# Nanobody substitutions against spermidine/spermine N1-acetyltransferase family member 2b

Target, from Percomorphaceae: VMNFAIRLATKADFKDIWRLLRVSLMDSQTILQHHGFKQNPCFECFVAVVPDEHKSKEGFTTVGCALYFDMYDTWKGQSVYLDHFYVMPEFRGFGIGKALLSNVAKEGAWLQLNVVDWNTPSLDFFAARGAQDITVKEGWHVIHFDGQNLDRLANETRQN

Starting nanobody, numbered sequentially rather than by an antibody scheme: QVQLVESGGGVVQPGRSLRLSCAASGSTDRIGIMGWYRQAPGKQRELVASIFIEDGFTNYADSVKGRFTISRDNSKNTMYLQMNSLKPEDTAVYYCYALAPIVDDDDHVRIKRYWGQGTQVTVSS

Computed backbone of the complex, before any changes:
């Protein structure tokens, strides 16, 4: 049985958080683009920690993280958005991801995230925990205006 | 608070070089990651390169690997993107970014993402 703990990050965790984000950024660069460049969201961070006897091959004991932020939905009220979610491969299958997700879920009335359609392992993971794909179930679409399209939209009245 | 200011953009011919700079100011002592994104007309913003401040580890998009180099001047909190062998498809607005923590009164840690305003790079004959 692998023992682990989930806790909020402290400043002592910065080095490990950057390490975990480094790997995740290589695999998940579209997640960082989700919020555009106009806002500086403040992310809360949980870390997953294992005892020294279970440390990674490289000697790390902080083996996963979840970054989330508060948002408001006019119909559902206070919610949390899961921006980043990562567990080191050698520590998967021990319930660490589930525990990270559970701790994030305690922070709001419901939990939202986006998963790209080809990422079947992530879709399966969340579905097994009762997630609903509201694109399929309710027909919602995610609509973005960004870059030149956003600029053009913002300046639409110039010719008139 | 962290402020990021890009410079070095311009219009150049294919095959030429440009060097972008990003100067960070404010509460810069705990920046963990800096990097560059770009956004071409009609396309989504994409990562170009990143650098981890503690160990200098660098990361590059496949499309720029071998042509672009990210580097840093620790003494001036300035990050650079050397762009060699420029191609028309490198035309985009280039944005500097940084990730840095904020520690509040109860030692609660938050991570904040900062963007610069962007600098235009145009590669055309």
């Amino acid at each position: 049985v692998m023992n682990f703990a989930i806790r909020l990050a402290t400043k002592a965790d910065f080095k490990d958080i950057w390490r975990l984000l480094r790997v995740s950024l290589m695999d998940s660069q579209t997640i960082l683009q989700h919020h555009g460049f106009k806002q500086n969201p403040c992310f809360e961070c949980f870390v997953a920690v294992v005892p020294d006897e279970h440390k990674s091959k490289e000697g790390f004991t902080t083996v996963g993280c979840a970054l989330y932020f508060d948002m408001y939905d006019t119909w559902k009220g206070q919610s949390v958005y899961l921006d980043h979610f990562y567990v080191m491969p050698e520590f998967r299958g021990f319930g660490i991801g589930k525990a990270l997700l559970s701790n994030v879920a305690k922070e709001g009335a419901w939990l939202q995230l986006n998963v790209v359609d080809w990422n079947t392992p992530s879709l399966d993971f969340f579905a097994a925990r009762g997630a609903q794909d509201i694109t399929v179930k309710e027909g919602w679409h995610v609509i973005h205006f960004d870059g030149q399209n956003l600029d053009r939209l913002a300046n639409e009245t110039r010719q008139n | 608070q962290v402020q990021l200011v890009e410079s070095g953009g311009g219009v150049v011919q294919p095959g030429r070089s440009l060097r972008l700079s990003c100067a960070a100011s404010g509460s810069t002592d705990r920046i963990g990651i800096m990097g560059w994104y770009r956004q071409a007309p009609g396309k989504q913003r994409e990562l170009v390169a990143s650098i981890f401040i503690e160990d200098g580890f660098t990361n590059y998009a496949d499309s720029v690997k071998g042509r672009f180099t990210i580097s840093r001047d620790n003494s001036k909190n300035t990050m650079y993107l050397q762009m060699n062998s420029l191609k028309p498809e490198d035309t985009a607005v280039y944005y500097c970014y940084a990730l840095a923590p904020i520690v509040d009164d109860d030692d609660h840690v938050r991570i904040k993402r900062y963007w610069g305003q962007g600098t235009q790079v145009t590669v055309s004959s």

All structures and outcomes here come from computer prediction, not from an assay.

## Mutant 1

Q: Change the binder's glycine 32 to isoleucine and isoleucine 111 to tryptophan. Is the predicted binding stronger, weaker or unchanged?

A: Far weaker, with no reliable pose predicted. In the starting binder, Gly32 in CDR1 only grazes target Trp18, while Ile111 in CDR3 rests against target Trp18 and Phe43 and hydrogen-bonds to Phe43, backbone to backbone. Both substitutions add bulk, so crowding is plausible, but neither can be singled out.

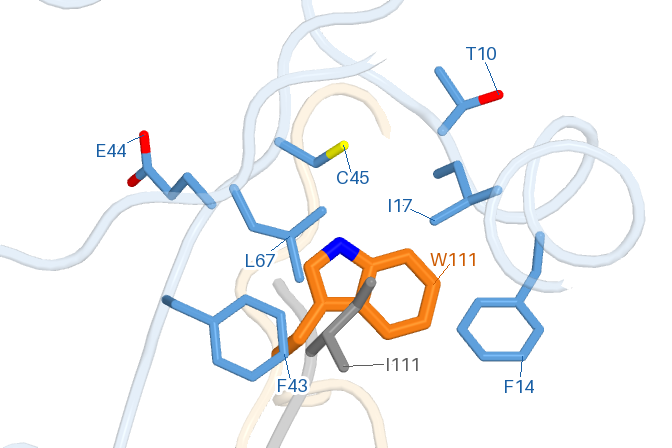
Isoleucine 111 to tryptophan near target Phe14, Ile17 and Phe43, with the old side chain gray, the new one orange and target residues blue. Here and below, any dashes link polar atoms that lie close in one sampled model; only those that persist from model to model count as bonds in the text.

## Mutant 2

Q: Is proline 101 to glycine, in the binder's CDR3, a predicted gain, loss or neutral change for binding?

A: A gain. Pro101 lies against Phe14 and Trp18 on a target helix. Glycine hardly reaches either, but binder Ile111 now meets target Phe14. Removing the rigid ring may let the loop settle more favorably. This becomes the best design so far.

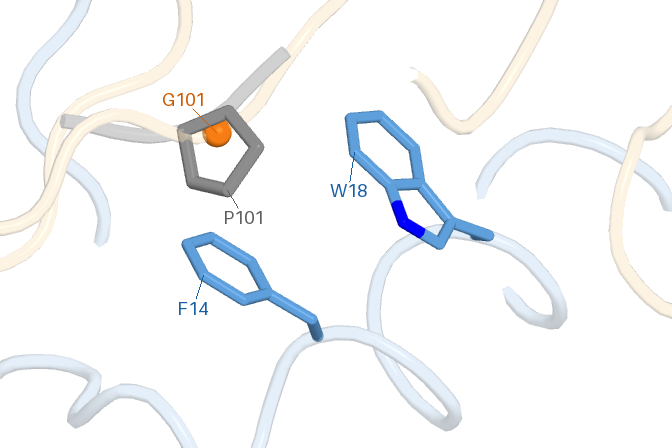
Proline 101 to glycine beside target Phe14 and Trp18.

## Mutant 3

Q: Would phenylalanine 52 to leucine, in CDR2, strengthen the binder's predicted grip?

A: No, it stays roughly where it was. Phe52 contacts target Arg22 and Leu25, whereas leucine contacts Trp18 and Arg22. Binder Leu47 picks up target Leu25, but the salt bridge from binder Asp55 to target Arg22 disappears. The changes appear to cancel, and the substitution is dropped.

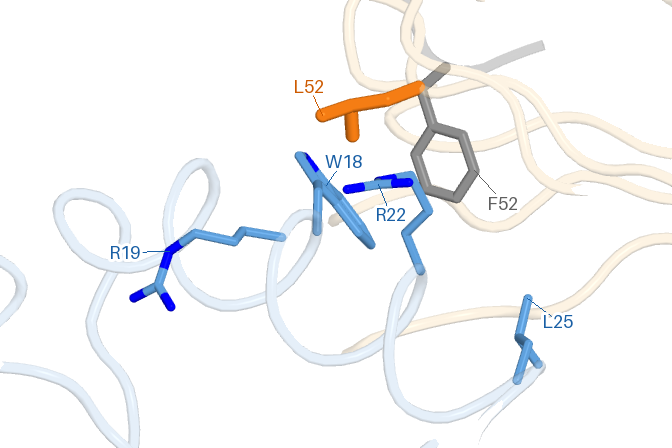
Phenylalanine 52 to leucine among target Trp18, Arg22 and Leu25.

## Mutant 4

Q: Would ordering leucine 99 to phenylalanine, in CDR3, give me a binder predicted to be better?

A: No, an equivalent one. The ring keeps leucine's contact with target Trp18 and extends to Leu21 and Leu25. Meanwhile, binder Ile111 trades target Phe14 for Ile17 and Cys45. The extra hydrophobic surface brings no net benefit, so Leu99 stays.

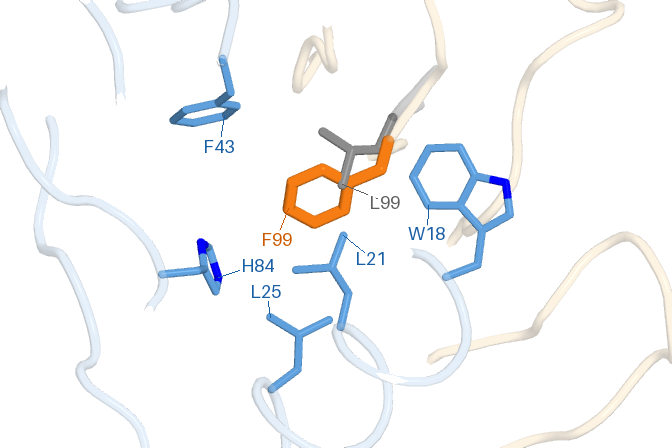
Leucine 99 to phenylalanine near target Trp18, Leu21 and Leu25.

## Mutant 5

Q: Sort the binder's phenylalanine 52 to asparagine by predicted binding: stronger, weaker or no change?

A: Stronger. The ring's packing against target Arg22 and Leu25 gives way to a hydrogen bond with the backbone of target Trp18. Binder Asn59 also gains one to the backbone of target Arg22. A small polar side chain may let CDR2 fit the helix better. Asn52 joins Gly101 in the best design so far.

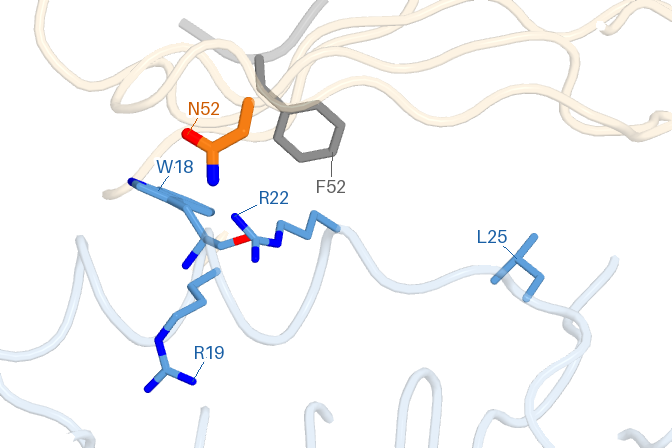
Phenylalanine 52 to asparagine beside target Trp18, Arg22 and Leu25.

## Mutant 6

Q: Label the binder's asparagine 52 to phenylalanine plus glycine 101 to isoleucine: predicted gain, loss or neutral?

A: A large loss. Phe52 meets target Leu21 and Arg22, and Ile101 meets target Phe14 and Trp18. However, the hydrogen bonds from binder Asn52 and Asn59 vanish, and binder Ile111 loses target Trp18. Bulk returns to two positions where shrinking helped, though their shares of the loss are unknown. Both substitutions are discarded.

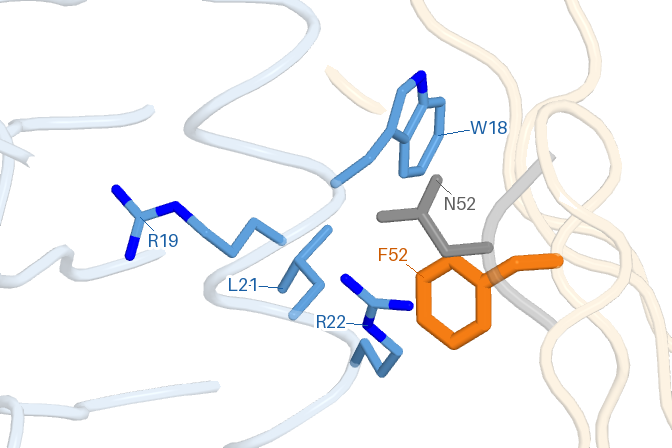
Asparagine 52 to phenylalanine near target Trp18, Leu21 and Arg22.

## Mutant 7

Q: Is arginine 113 to isoleucine, in CDR3, expected to tighten the binder's hold?

A: No, it stays about level. Arg113 leans on target Phe43 and forms a salt bridge with target Asp83. Isoleucine gives up the charge pair, keeps Phe43, and adds packing and a backbone hydrogen bond with target Pro41. The salt bridge seems replaceable, but this mutant is not adopted.

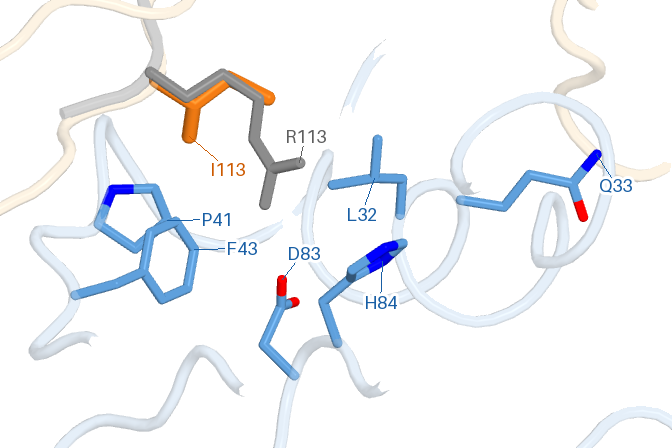
Arginine 113 to isoleucine near target Pro41, Phe43 and Asp83.

## Mutant 8

Q: If I order isoleucine 102 to threonine with isoleucine 111 to arginine, both in CDR3, should I expect a better binder?

A: No, a much worse one is predicted, with no dependable pose. Binder Ile102 only brushes target Phe14 and Cys42, whereas Ile111 nestles among target Phe14, Trp18, Phe43 and Leu67. Placing a charge in that hydrophobic pocket is the likelier problem, although the pairing leaves this unproven. Neither is kept.

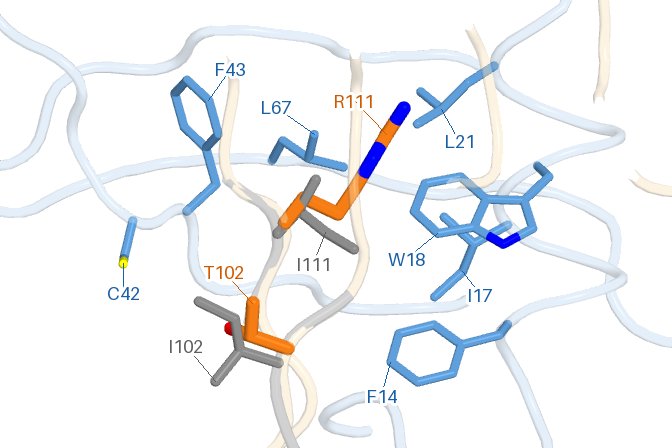
Isoleucine 111 to arginine and isoleucine 102 to threonine, laid onto the earlier design's pose near target Phe14, Trp18, Cys42 and Phe43.

## Mutant 9

Q: Which predicted bin fits the binder's isoleucine 33 to leucine with arginine 113 to isoleucine: stronger, weaker or no change?

A: Stronger. In CDR1, Leu33 touches the same target residues as isoleucine: Trp18, Leu21 and Arg22. Ile113 exchanges the Phe43 contact and Asp83 salt bridge for a backbone hydrogen bond to target Asn40. Binder Thr58 gains a backbone hydrogen bond to target Arg22, while binder Asn52 loses its bond.

Ile113 alone was neutral, which points to Leu33 or the combination, though the contacts offer no clear reason. Both enter the best design so far.

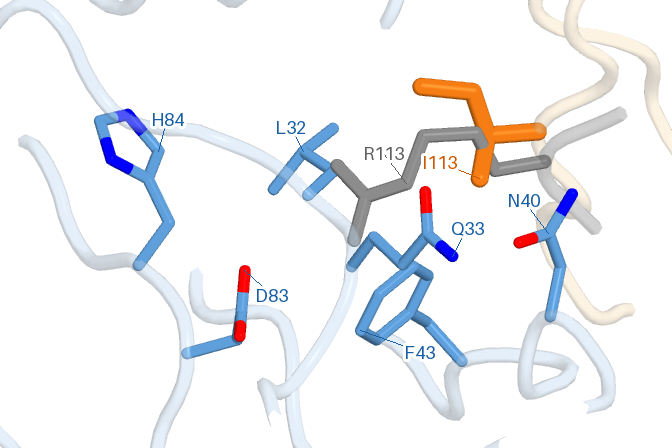
Arginine 113 to isoleucine near target Asn40, Phe43 and Asp83.

## Mutant 10

Q: Does phenylalanine 57 to glycine, in the binder's CDR2, count as a predicted gain, loss or neutral change?

A: Neutral. The ring rests on target Arg22, which glycine scarcely reaches. Removing a whole aromatic side chain has little effect, suggesting that this contact carries little weight. Phe57 remains.

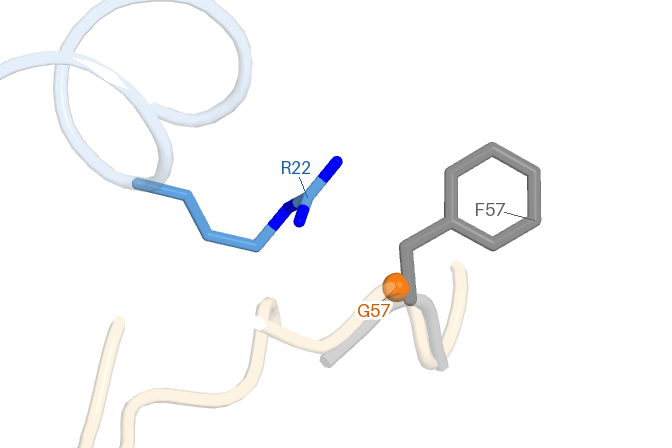
Phenylalanine 57 to glycine beside target Arg22.

## Mutant 11

Q: Would the binder's glutamate 54 to glutamine and aspartate 107 to serine strengthen its modelled grip?

A: No, it hardly moves. Glu54 in CDR2 skims target Lys15 and Trp18, and glutamine makes no lasting contact. Asp107 in CDR3 grazes target Thr10, and serine grazes Ala9 and Thr10. Both charges appear peripheral, and the pair is set aside.

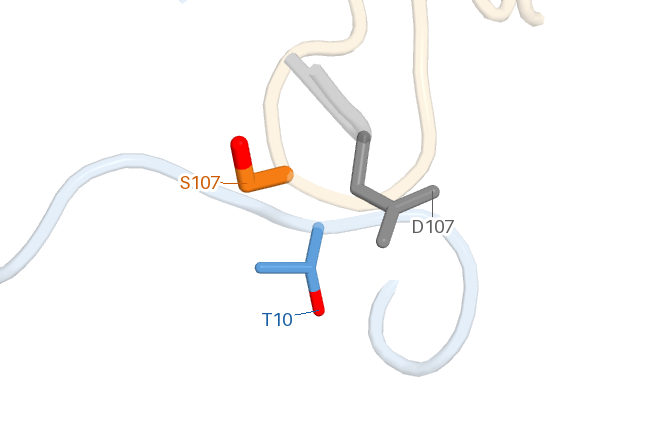
Aspartate 107 to serine beside target Thr10.

## Mutant 12

Q: Would an order for asparagine 52 to leucine bring me a better binder, by prediction?

A: No, a comparable one. Binder Asn52 now sits only lightly against target Trp18, Arg19 and Arg22. Leucine packs against all three, but binder Leu33 loses target Trp18. Polarity is apparently not essential here. Asn52 is retained.

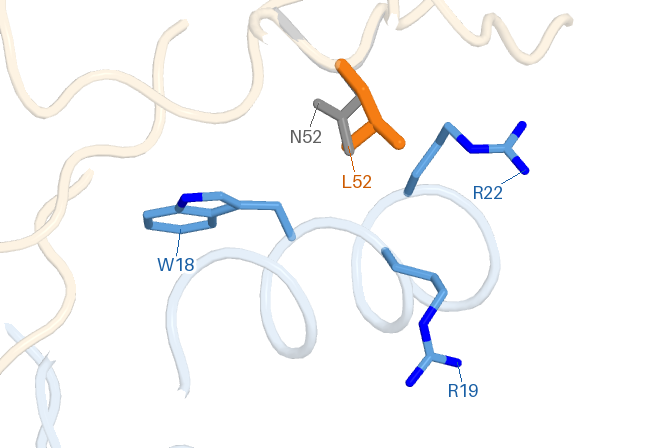
Asparagine 52 to leucine among target Trp18, Arg19 and Arg22.

## Mutant 13

Q: Does the binder's leucine 99 to valine sort as stronger, weaker or unchanged in predicted binding?

A: Unchanged. The shorter valine still reaches target Trp18. Binder Ile111 loses target Phe14, while framework Trp115 gains target Phe37. With phenylalanine also tolerated, position 99 seems to accept hydrophobic side chains of several sizes. Leucine stays.

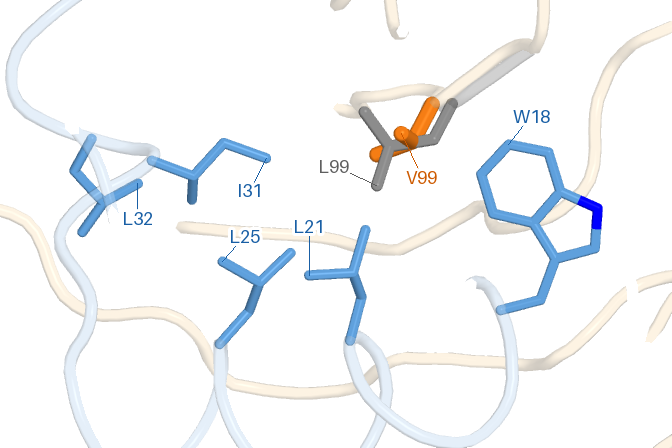
Leucine 99 to valine near target Trp18, Leu21 and Leu25.

## Mutant 14

Q: What is the predicted label for the binder's asparagine 52 to phenylalanine on its own: gain, loss or neutral?

A: Loss. Where asparagine touches lightly, the ring presses against target Trp18, Leu21, Arg22 and Leu25. The pose shifts, and binder Leu33 loses its hold on target Trp18, Leu21 and Arg22. The ring appears to displace a neighbor from the helix, so the substitution is rejected.

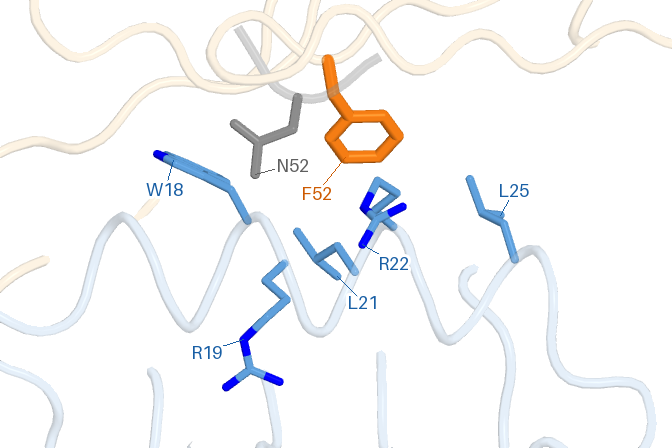
Asparagine 52 to phenylalanine among target Trp18, Leu21, Arg22 and Leu25.

## Mutant 15

Q: Would lysine 112 to tryptophan, in CDR3, firm up the binder's predicted grip?

A: No, it remains much the same. Lysine contacts Cys42 in a target loop, and tryptophan adds Asn40. Binder His108, however, loses its hydrogen bond to target Glu44. The position seems to have room for bulk without rewarding it, and Lys112 stays.

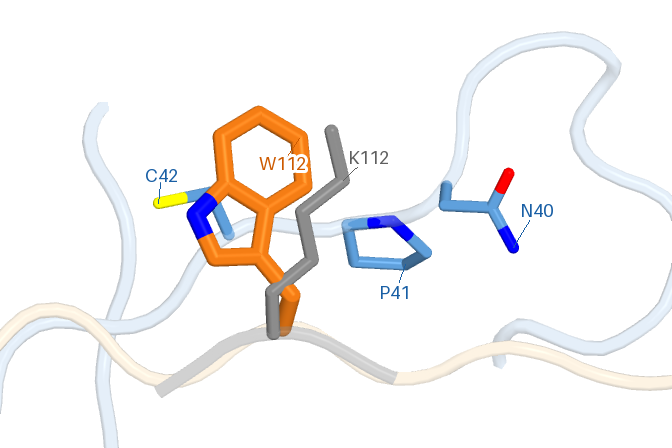
Lysine 112 to tryptophan beside target Asn40, Pro41 and Cys42.

## Mutant 16

Q: Would ordering valine 103 to tryptophan with isoleucine 111 to tyrosine, both in CDR3, give me a better predicted binder?

A: No, a far worse one, with no convincing pose. Binder Val103 normally lies against target Lys11 and Phe14, and Ile111 against target Phe14, Trp18 and Phe43. Two large rings may overcrowd the space around Phe14, but either could be responsible. Both are discarded.

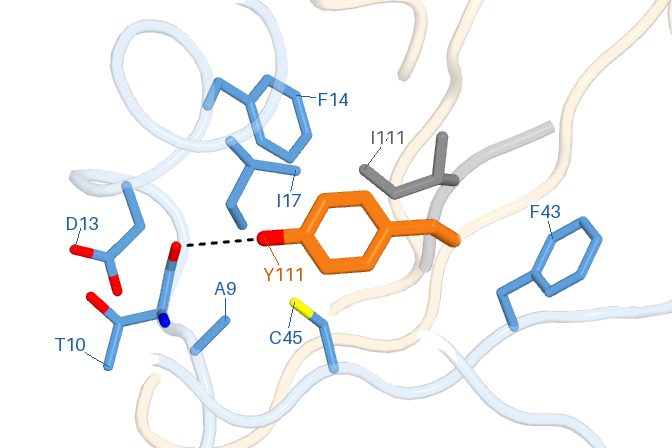
Isoleucine 111 to tyrosine near target Phe14, Ile17 and Phe43.

## Mutant 17

Q: Sort alanine 100 to tryptophan, in the binder's CDR3: is computed binding stronger, weaker or unchanged?

A: Unchanged. Both residues only graze target Trp18, so the ring probably points away from the interface. Elsewhere, binder Asp55 gains a salt bridge to target Lys15 and binder Leu33 loses target Leu21. Ala100 is kept.

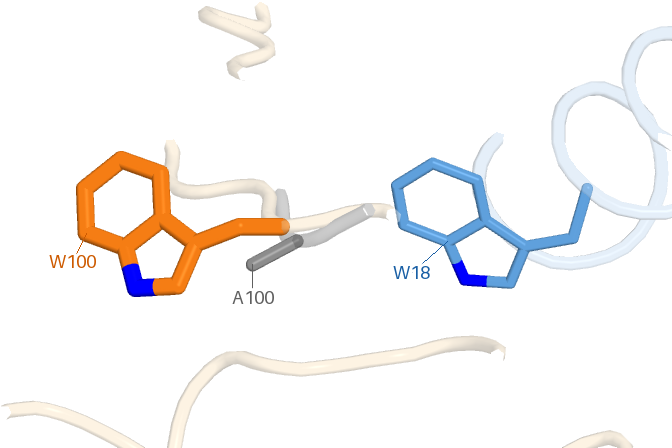
Alanine 100 to tryptophan beside target Trp18.

## Mutant 18

Q: Label the binder's leucine 33 to isoleucine with asparagine 59 to glycine: predicted gain, loss or neutral?

A: Neutral. Ile33 preserves the contacts with target Trp18, Leu21 and Arg22. In CDR2, Gly59 largely gives up asparagine's contact with target Met26. The result cautions against giving Leu33 sole credit for mutant 9. Neither substitution is carried forward.

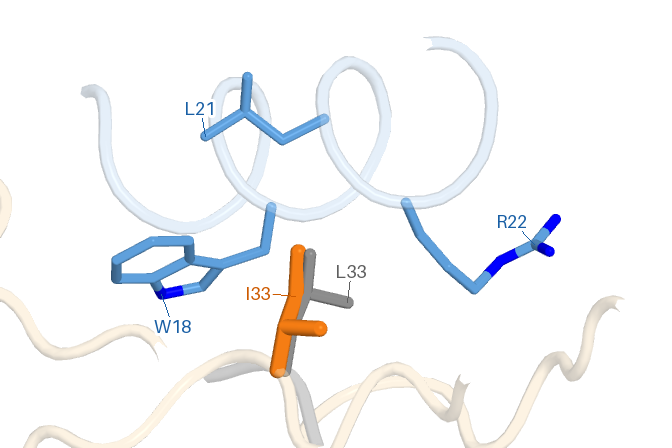
Leucine 33 to isoleucine among target Trp18, Leu21 and Arg22.

## The resulting design

The best design overall is mutant 9: QVQLVESGGGVVQPGRSLRLSCAASGSTDRIGLMGWYRQAPGKQRELVASINIEDGFTNYADSVKGRFTISRDNSKNTMYLQMNSLKPEDTAVYYCYALAGIVDDDDHVRIKIYWGQGTQVTVSS

It combines isoleucine 33 to leucine, phenylalanine 52 to asparagine, proline 101 to glycine and arginine 113 to isoleucine. It is predicted to bind far better than the starting nanobody, with a confidently modelled interface.

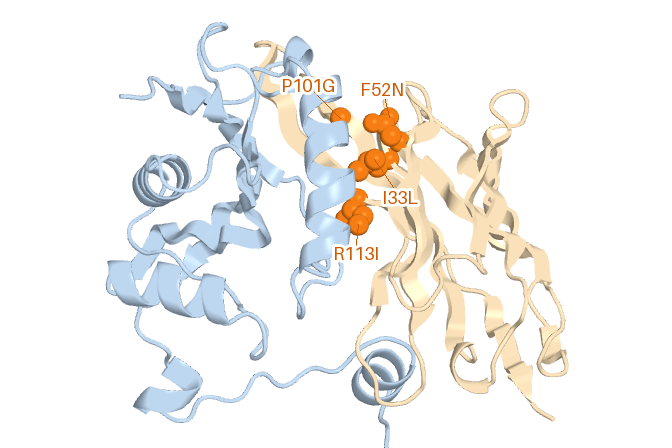
The final complex, with the target pale blue, the binder pale orange and side chains that differ from the start as orange spheres.

## What this target wants

The predictions favor compact hydrophobic side chains along the target's helical face from Phe14 to Met26. Binder position 33 takes leucine or isoleucine against target Trp18, Leu21 and Arg22, while position 99 accepts valine, leucine or phenylalanine against Trp18. Binder Val103 and Val109 cover target Lys11 and Phe14.

Binder Ile111 appears central, packing against target Phe14, Trp18 and Phe43 while pairing with the Phe43 backbone. Every mutant replacing it with tryptophan, arginine or tyrosine loses a reliable pose, although each carries a second substitution. Around this core, binder His108 hydrogen-bonds to target Glu44, and Thr58 and Ile113 make backbone hydrogen bonds to target Arg22 and Asn40.

The predictions also favor glycine at binder position 101 and asparagine at 52, where leucine is tolerated. They argue against phenylalanine at 52 and, less certainly, against bulk at 101 or bulk and charge at 111. Enlarging binder positions 99, 100 or 112 brings no predicted benefit: leaving the core contacts room to fit appears more useful than adding surface.